Q: The target is a lipocalin-like domain-containing protein from Flavobacteriaceae: MILSFISCSEKIVGEWNVHKYQITKPGVENITLTNIGTMTFKSNHKGEKNLDYTVLGMQKKDNVSFTWKLTENYITIDSENSDFAKTWIILENKNSSQIWKSTNGENEVQTLELSK

The starting minibinder is: MSKETVLEFANLYELILENVAKSEEEARKIMKEILKDDEGMSEEEADRMMEEIEKIVKEREEN

Structure prediction before any mutation:
């Protein structure tokens, strides 16, 4: 009777402000962006994002829909042409706060903080 | 599977070890679930990939 997605996904469903997007690389100053837009997670495992941010002089506007899968320890986002379309390790999963980390092939760590 | 892709998996595995897992056993379980769920690997394929990931991480720790 109990579906794992129902129990795990209740907190993430809704509209979140992407309060912080941080990029950390050894030996380099951190890049920290604040309040870059919103991500909305729907109970049908679809979502929408409206993000506008600049990294290293390159402005990025990401208004592309996505799908998502959530487990206890990670969330995977699938989207075209998005810096966020990858697997994120969940450090905090609360009703009003989300903290996730991921990485890429550049020996960089990305941190996302979402708030309601 | 390219060498760069395996290195990316090793990086993710280290994040799991450092931030989430209470043991190497737990970290391995989480990483295998990701490999199966996100990369479509069979149990056997995920086990072989974990061997490569763990080799990379051990080599990093030795240097």
């Amino acid at each position: 009777m109990i579906l794992s997605f129902i129990s795990c996904s209740e907190k993430i469903v809704g509209e979140w402000n992407v309060h912080k997007y941080q990029i950390t690389k050894p030996g380099v100053e951190n890049i920290t962006l604040t309040n870059i837009g919103t991500m909305t997670f729907k109970s049908n495992h679809k979502g929408e994002k409206n993000l506008d941010y600049t990294v290293l002089g390159m402005q990025k506007k990401d208004n592309v829909s996505f799908t998502w899968k959530l487990t206890e320890n990670y969330i995977t986002i699938d989207s075209e042409n998005s810096d966020f379309a990858k697997t994120w390790i969940i450090l905090e999963n609360k009703n009003s706060s989300q903290i996730w980390k991921s990485t890429n092939g550049e020996n960089e760590v990305q941190t996302l903080e979402l708030s309601k | 599977m390219s060498k760069e892709t395996v290195l990316e998996f090793a990086n993710l595995y280290e994040l799991i070890l450092e931030n989430v897992a209470k043991s190497e056993e737990e970290a391995r379980k989480i990483m295998k679930e990701i490999l199966k769920d996100d990369e479509g690997m069979s149990e056997e394929e995920a086990d072989r990939m974990m061997e490569e990931i763990e080799k990379i991480v051990k080599e990093r720790e030795e240097n």

A: All structures and binding changes here are computed predictions, not measurements.

Q: The first design swaps binder residues E8P and D38E. E8, in helix 1, rests on target G105. D38, in helix 2, forms a salt bridge with target K69 and hydrogen bonds to T76 and T87. Are these swaps expected to enhance or reduce affinity?

A: Expected to reduce it greatly, so the start remains the best design so far. E38 keeps the K69 and T76 links but loses T87, and binder D37 loses its hydrogen bonds to target K69 and Y74. P8 still touches G105, though proline may distort the helix.

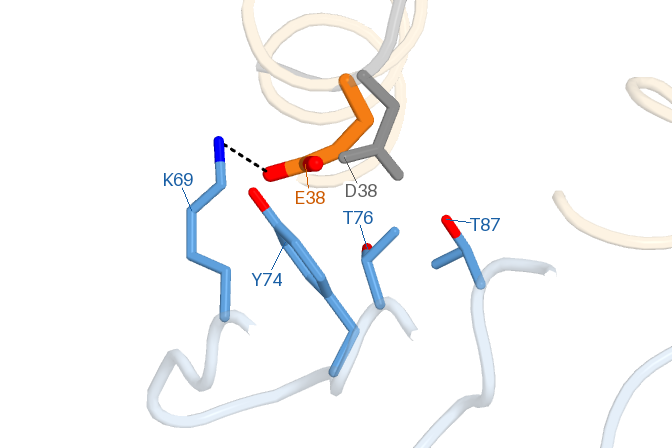
D38E near target K69, Y74, T76 and T87, with the old side chain gray, the new one orange and target residues blue. Dashes in these pictures mark polar contacts in a single prediction; some don't hold up in repeat predictions, and the text doesn't count them.

Q: V20, in helix 1, lies against target N73 and I89, while E33, in helix 2, grazes Y74. Could V20T with E33A boost predicted binding?

A: No, the pair is predicted to reduce binding. T20 keeps I89 but loses N73, and A33 still grazes Y74. Threonine's hydroxyl may suit this greasy spot less than valine's methyl does.

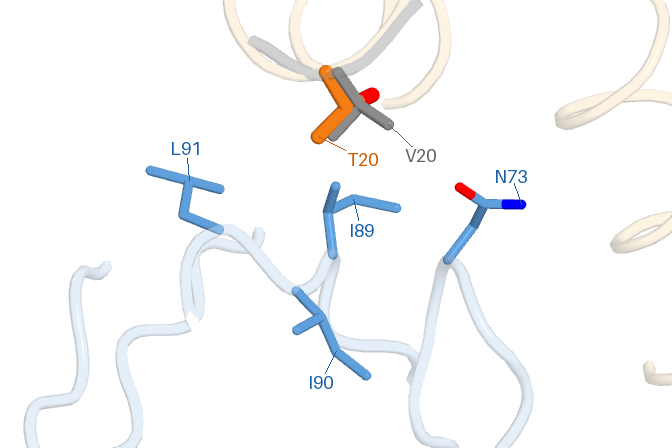
V20T near target N73, I89, I90 and L91.

Q: In helix 2, I34 sits on target Y74 and T87, D37 hydrogen-bonds to K69 and Y74, and D38 pairs with K69. Does the I34H, D37V, D38Y variant hold on more tightly?

A: Seemingly not; its predicted grip loosens sharply, with no reliable binding arrangement. Losing both acids near K69 while making a hydrophobic contact more polar may be too much.

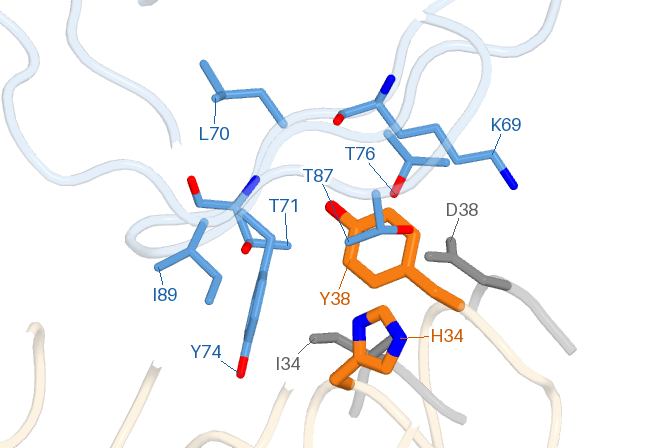
D38Y and I34H near target K69, Y74, T76 and T87.

Q: E33, I34 and D37 all touch target Y74, with I34 also on T87 and D37 on K69. Would E33W, I34V and D37N make a stronger or weaker candidate?

A: Much weaker, the model suggests, and it cannot place the binder with confidence. Valine shortens a packing side chain, asparagine removes a charge and tryptophan adds bulk; any could contribute.

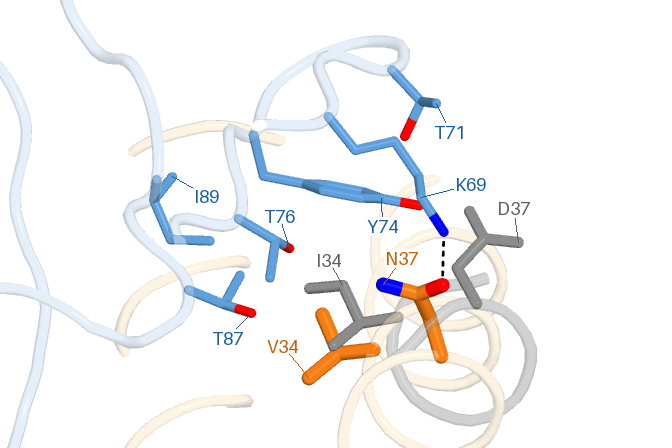
I34V and D37N near target K69, Y74, T87 and I89.

Q: L15, in helix 1, covers target K101, S102 and T103, and I30, in helix 2, touches N73. What's the predicted effect of L15N with I30L?

A: Negative. The binder docks differently, with L30 on target K101, S102, T103 and V109, and N15 only skimming N73 and Y74. One leucine replacing another on that patch suggests it favors a hydrophobic partner.

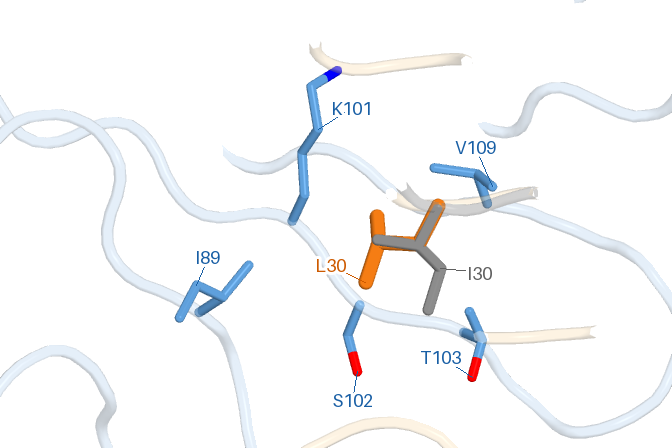
I30L overlaid near target I89, K101, S102, T103 and V109.

Q: Next are L15A, N19Y and D38L. Besides L15's patch and D38's polar links, these involve N19, in helix 1, which leans on target L91. Do they give better predicted affinity than the best design so far?

A: No, far poorer predicted affinity, and no dependable pose. Alanine probably leaves the K101 to T103 patch uncovered, though the other swaps may share the blame.

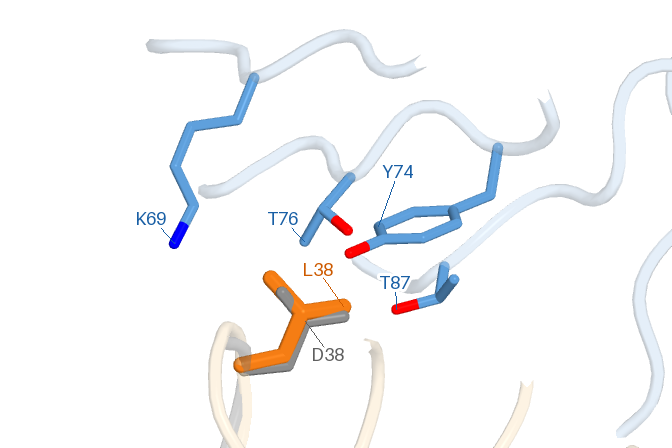
D38L overlaid near target K69, Y74, T76 and T87.

Q: E8 touches target G105, L12 in helix 1 presses on I89, and E33 grazes Y74. Are E8Q, L12V and E33R expected to enhance or reduce affinity?

A: Expected to reduce it heavily, leaving the pose uncertain. Valine is shorter than leucine and less comfortable in a helix, so it may support the I89 contact poorly.

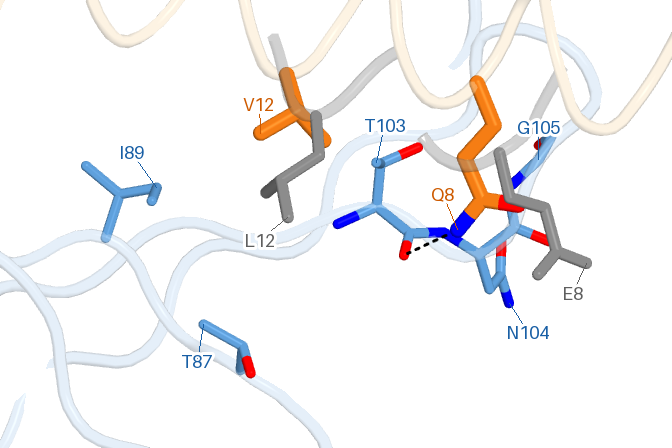
E8Q and L12V near target T87, I89, T103 and G105.

Q: Could E8A with L12E, again at the contacts with target G105 and I89, boost predicted binding?

A: No, predicted binding falls severely, and no convincing complex emerges. Burying a charged glutamate against hydrophobic I89 is a plausible cause.

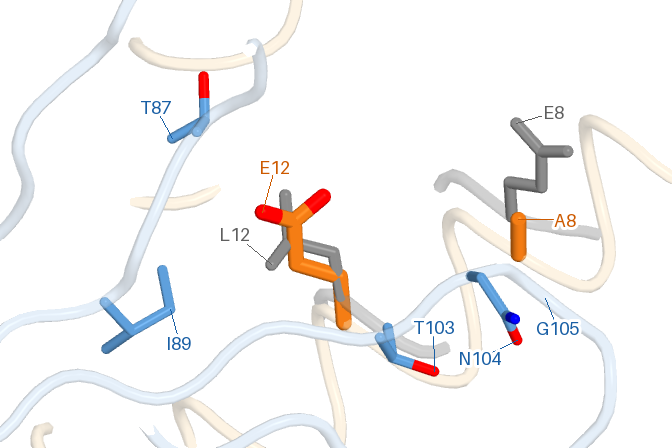
L12E and E8A near target T87, I89, T103 and G105.

Q: L7, in helix 1, has no consistent target contact, and its neighbor E8 rests on G105. Does the L7V, E8Y variant hold on more tightly?

A: Seemingly yes, by prediction, and it replaces the start as the best design so far. Y8 lies on the target loop at T103 and N104, V7 brushes G105, and binder L12 now reaches T103. The aromatic ring probably offers that loop a broader surface, though L7V may help too.

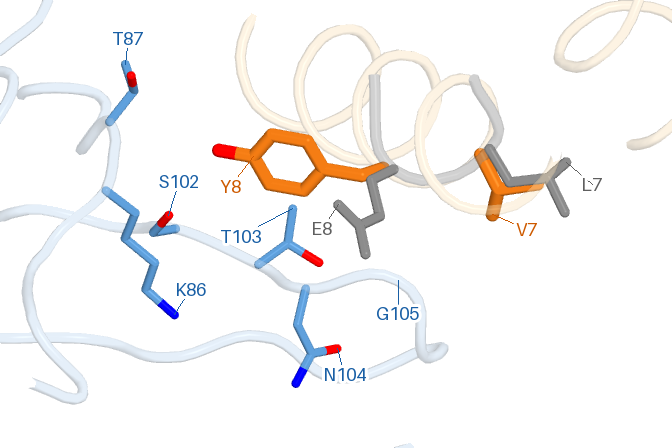
E8Y and L7V near target T103, N104 and G105.

Q: L15 now covers target K101, S102, T103 and V109, while D38 links to K69, T76 and T87. Would L15I with D38V be a stronger or weaker candidate?

A: Stronger, the model suggests, so both swaps carry forward. I15 contacts target I89, K101 and S102, V38 meets Y74, and binder D37 takes over the K69 salt bridge. Some contacts with target T103 and N104 disappear, so closer hydrophobic packing may outweigh those losses.

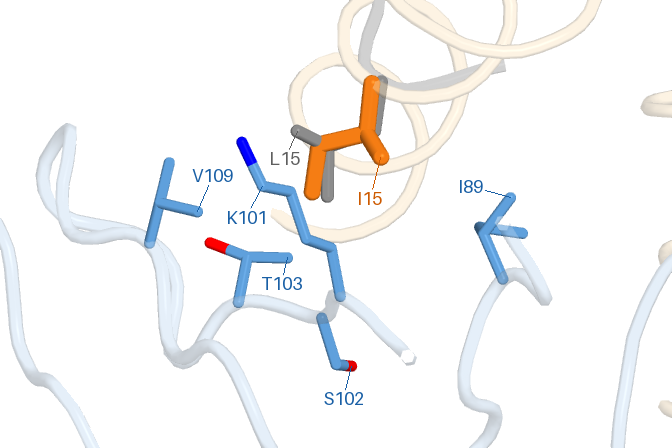
L15I near target I89, K101, S102, T103 and V109.

Q: N19 leans on target L91, E33 grazes Y74, and D37 bonds with K69 and Y74. What's the predicted effect of N19Y, E33S and D37H?

A: Neutral, so none is adopted. Y19 spans target L91 and K101, and S33 hydrogen-bonds to Y74, but H37 gives up both of aspartate's bonds. Gains and losses may cancel.

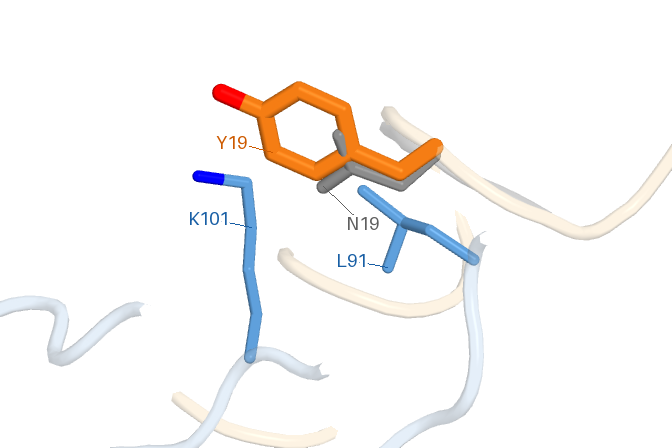
N19Y near target L91 and K101.

Q: I34 sits on target Y74 and T87, and D37 still bonds with K69 and Y74. Do I34L and D37Y give better predicted affinity than the best design so far?

A: No, much poorer predicted affinity. L34 keeps Y74 but loses T87, and Y37 finds no lasting contact. Since D37's bonds were just lost without net harm, isoleucine's shape may matter, although that design had possible compensations.

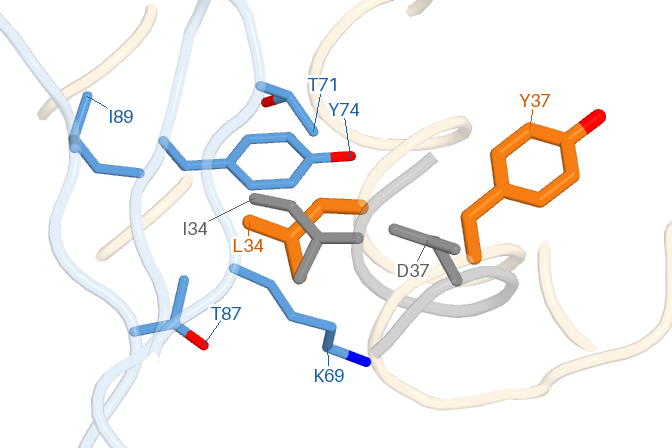
I34L and D37Y near target K69, Y74, T87 and I89.

Q: I15 contacts target I89, K101 and S102, and I30 touches N73. Are I15E and I30P expected to enhance or reduce affinity?

A: Expected to reduce it drastically, with no trustworthy pose. Glutamate puts charge on a hydrophobic contact, and proline probably disrupts helix 2.

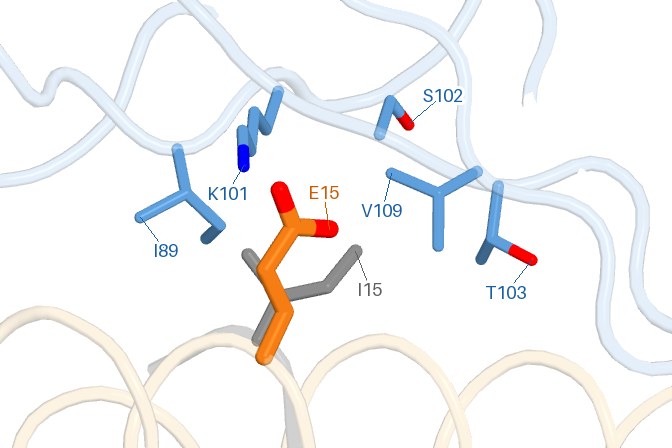
I15E overlaid near target I89, K101, S102, T103 and V109.

Q: N11, in helix 1, touches target T103. In helix 2, A27 makes no regular contact and E33 grazes Y74. Could N11D, A27G and E33S boost predicted binding?

A: Yes, they are predicted to boost binding, and this becomes the best design so far. D11 nestles against target T103 and G105 and hydrogen-bonds to the backbone of E106 and N107; carboxylates are good partners for a loop's amide groups. S33 packs against Y74 and hydrogen-bonds to it, while G27 stays clear. These gains may outweigh binder D37 losing its bonds to K69 and Y74.

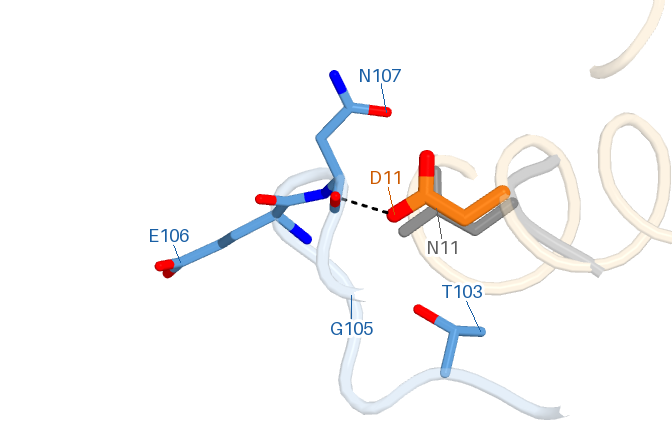
N11D near target T103, G105, E106 and N107.

Q: D11 grips that target loop, I15 now covers I89, S102, T103 and V109, and I34 sits on Y74 and T87. Does the D11L, I15M, I34T variant hold on more tightly?

A: Seemingly not; its predicted grip loosens greatly, and its placement is unresolved. Flexible methionine and polar threonine may be poor substitutes for the isoleucines, and the loop hydrogen bonds are forfeited too.

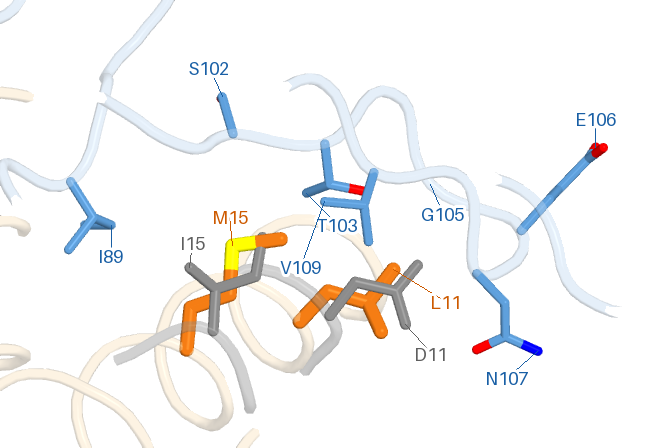
I15M and D11L near target I89, T103, G105, N107 and V109.

Q: Would D11L with V38S be a stronger or weaker candidate? D11 bonds to the target loop, while V38 only skims Y74, T76 and T87.

A: Neither; it seems equivalent in the model and is not kept. L11 packs against target T103, G105 and N107, S38 hydrogen-bonds to T76, and binder R60 bonds to N107. These may offset D11's lost bonds, which points toward positions 15 and 34 in the previous design's decline.

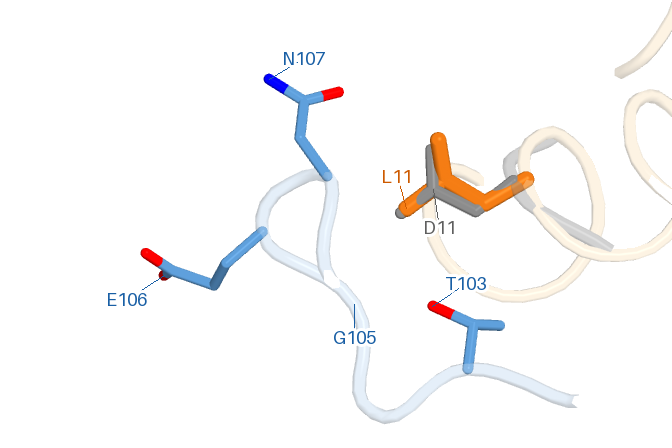
D11L near target T103, G105, E106 and N107.

Q: I15 covers target I89, S102, T103 and V109, and N19 leans on L91. What's the predicted effect of I15L with N19Y?

A: Negative. L15 gains target K101 but loses I89 and T103, while Y19 again spans L91 and K101. With the earlier L15I design, this suggests isoleucine fits better, though neither comparison isolates it.

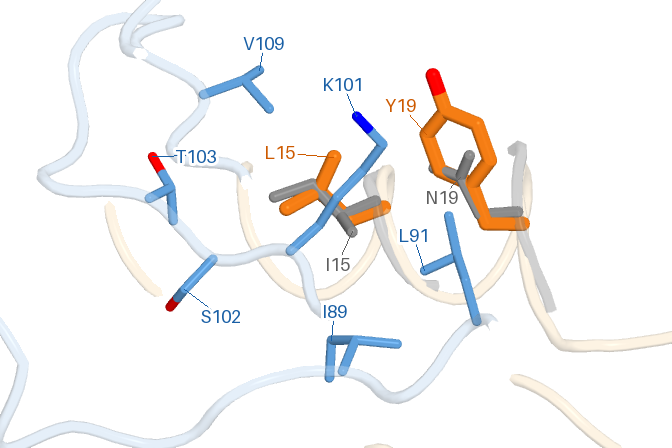
I15L and N19Y near target I89, L91, K101 and V109.

Q: N19 touches target L91, and I30 touches N73. Do N19I and I30Q give better predicted affinity than the best design so far?

A: No, far poorer predicted affinity, without a credible pose. Those modest contacts don't explain so large a drop; I30 might also help hold the binder's helices together.

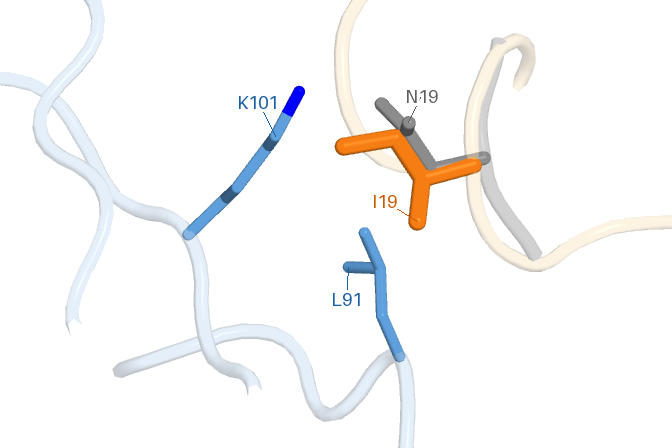
N19I overlaid near target L91 and K101.

Q: V20 lies against target I89, and D37 now only grazes Y74. Are V20Y and D37Y expected to enhance or reduce affinity?

A: Expected to reduce it steeply, with no clear docking position. Tyrosine may be too bulky for valine's place, but D37Y also appeared in an earlier design that fell sharply.

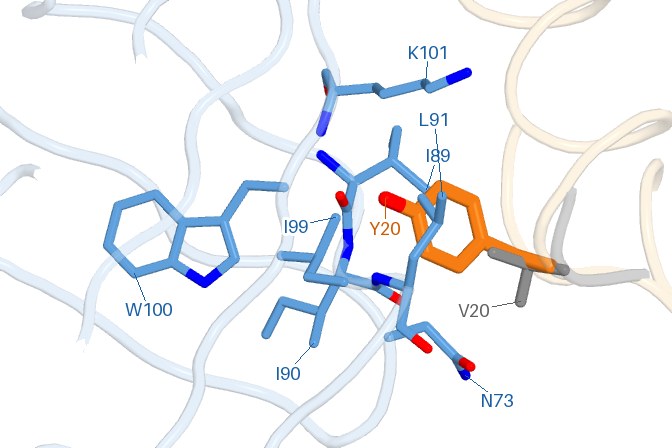
V20Y overlaid near target N73, I89, L91 and K101.

Q: Which design is best overall?

A: The one carrying L7V, E8Y, N11D, L15I, A27G, E33S and D38V. It is predicted to bind far better than the start, with a confidently modelled interface: MSKETVVYFADLYEIILENVAKSEEEGRKIMKSILKDVEGMSEEEADRMMEEIEKIVKEREEN

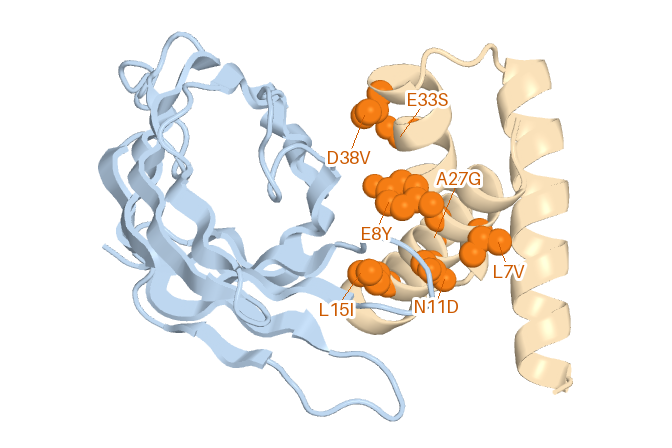
The final complex, with the target pale blue, the binder pale orange and side chains that differ from the start as orange spheres.

Q: What does this target want from a binder?

A: The predictions favor hydrophobic side chains around target I89, supplied by binder L12, I15, I16 and V20, with N19 beside target L91. At the target's T103 to N107 loop, they favor an aromatic residue at binder position 8 and aspartate at 11, though leucine there is tolerated alongside V38S. On helix 2, they favor I30 against target N73, a small hydrogen-bonding serine at 33 beside Y74, and I34 on Y74 and T87. A salt bridge to target K69 appears dispensable.

The predictions disfavor helix prolines, charged or smaller residues at binder positions 12 and 15, replacing I30 or I34, and tyrosine at 20 or 37. Because swaps always came in groups, each single-position preference is an inference.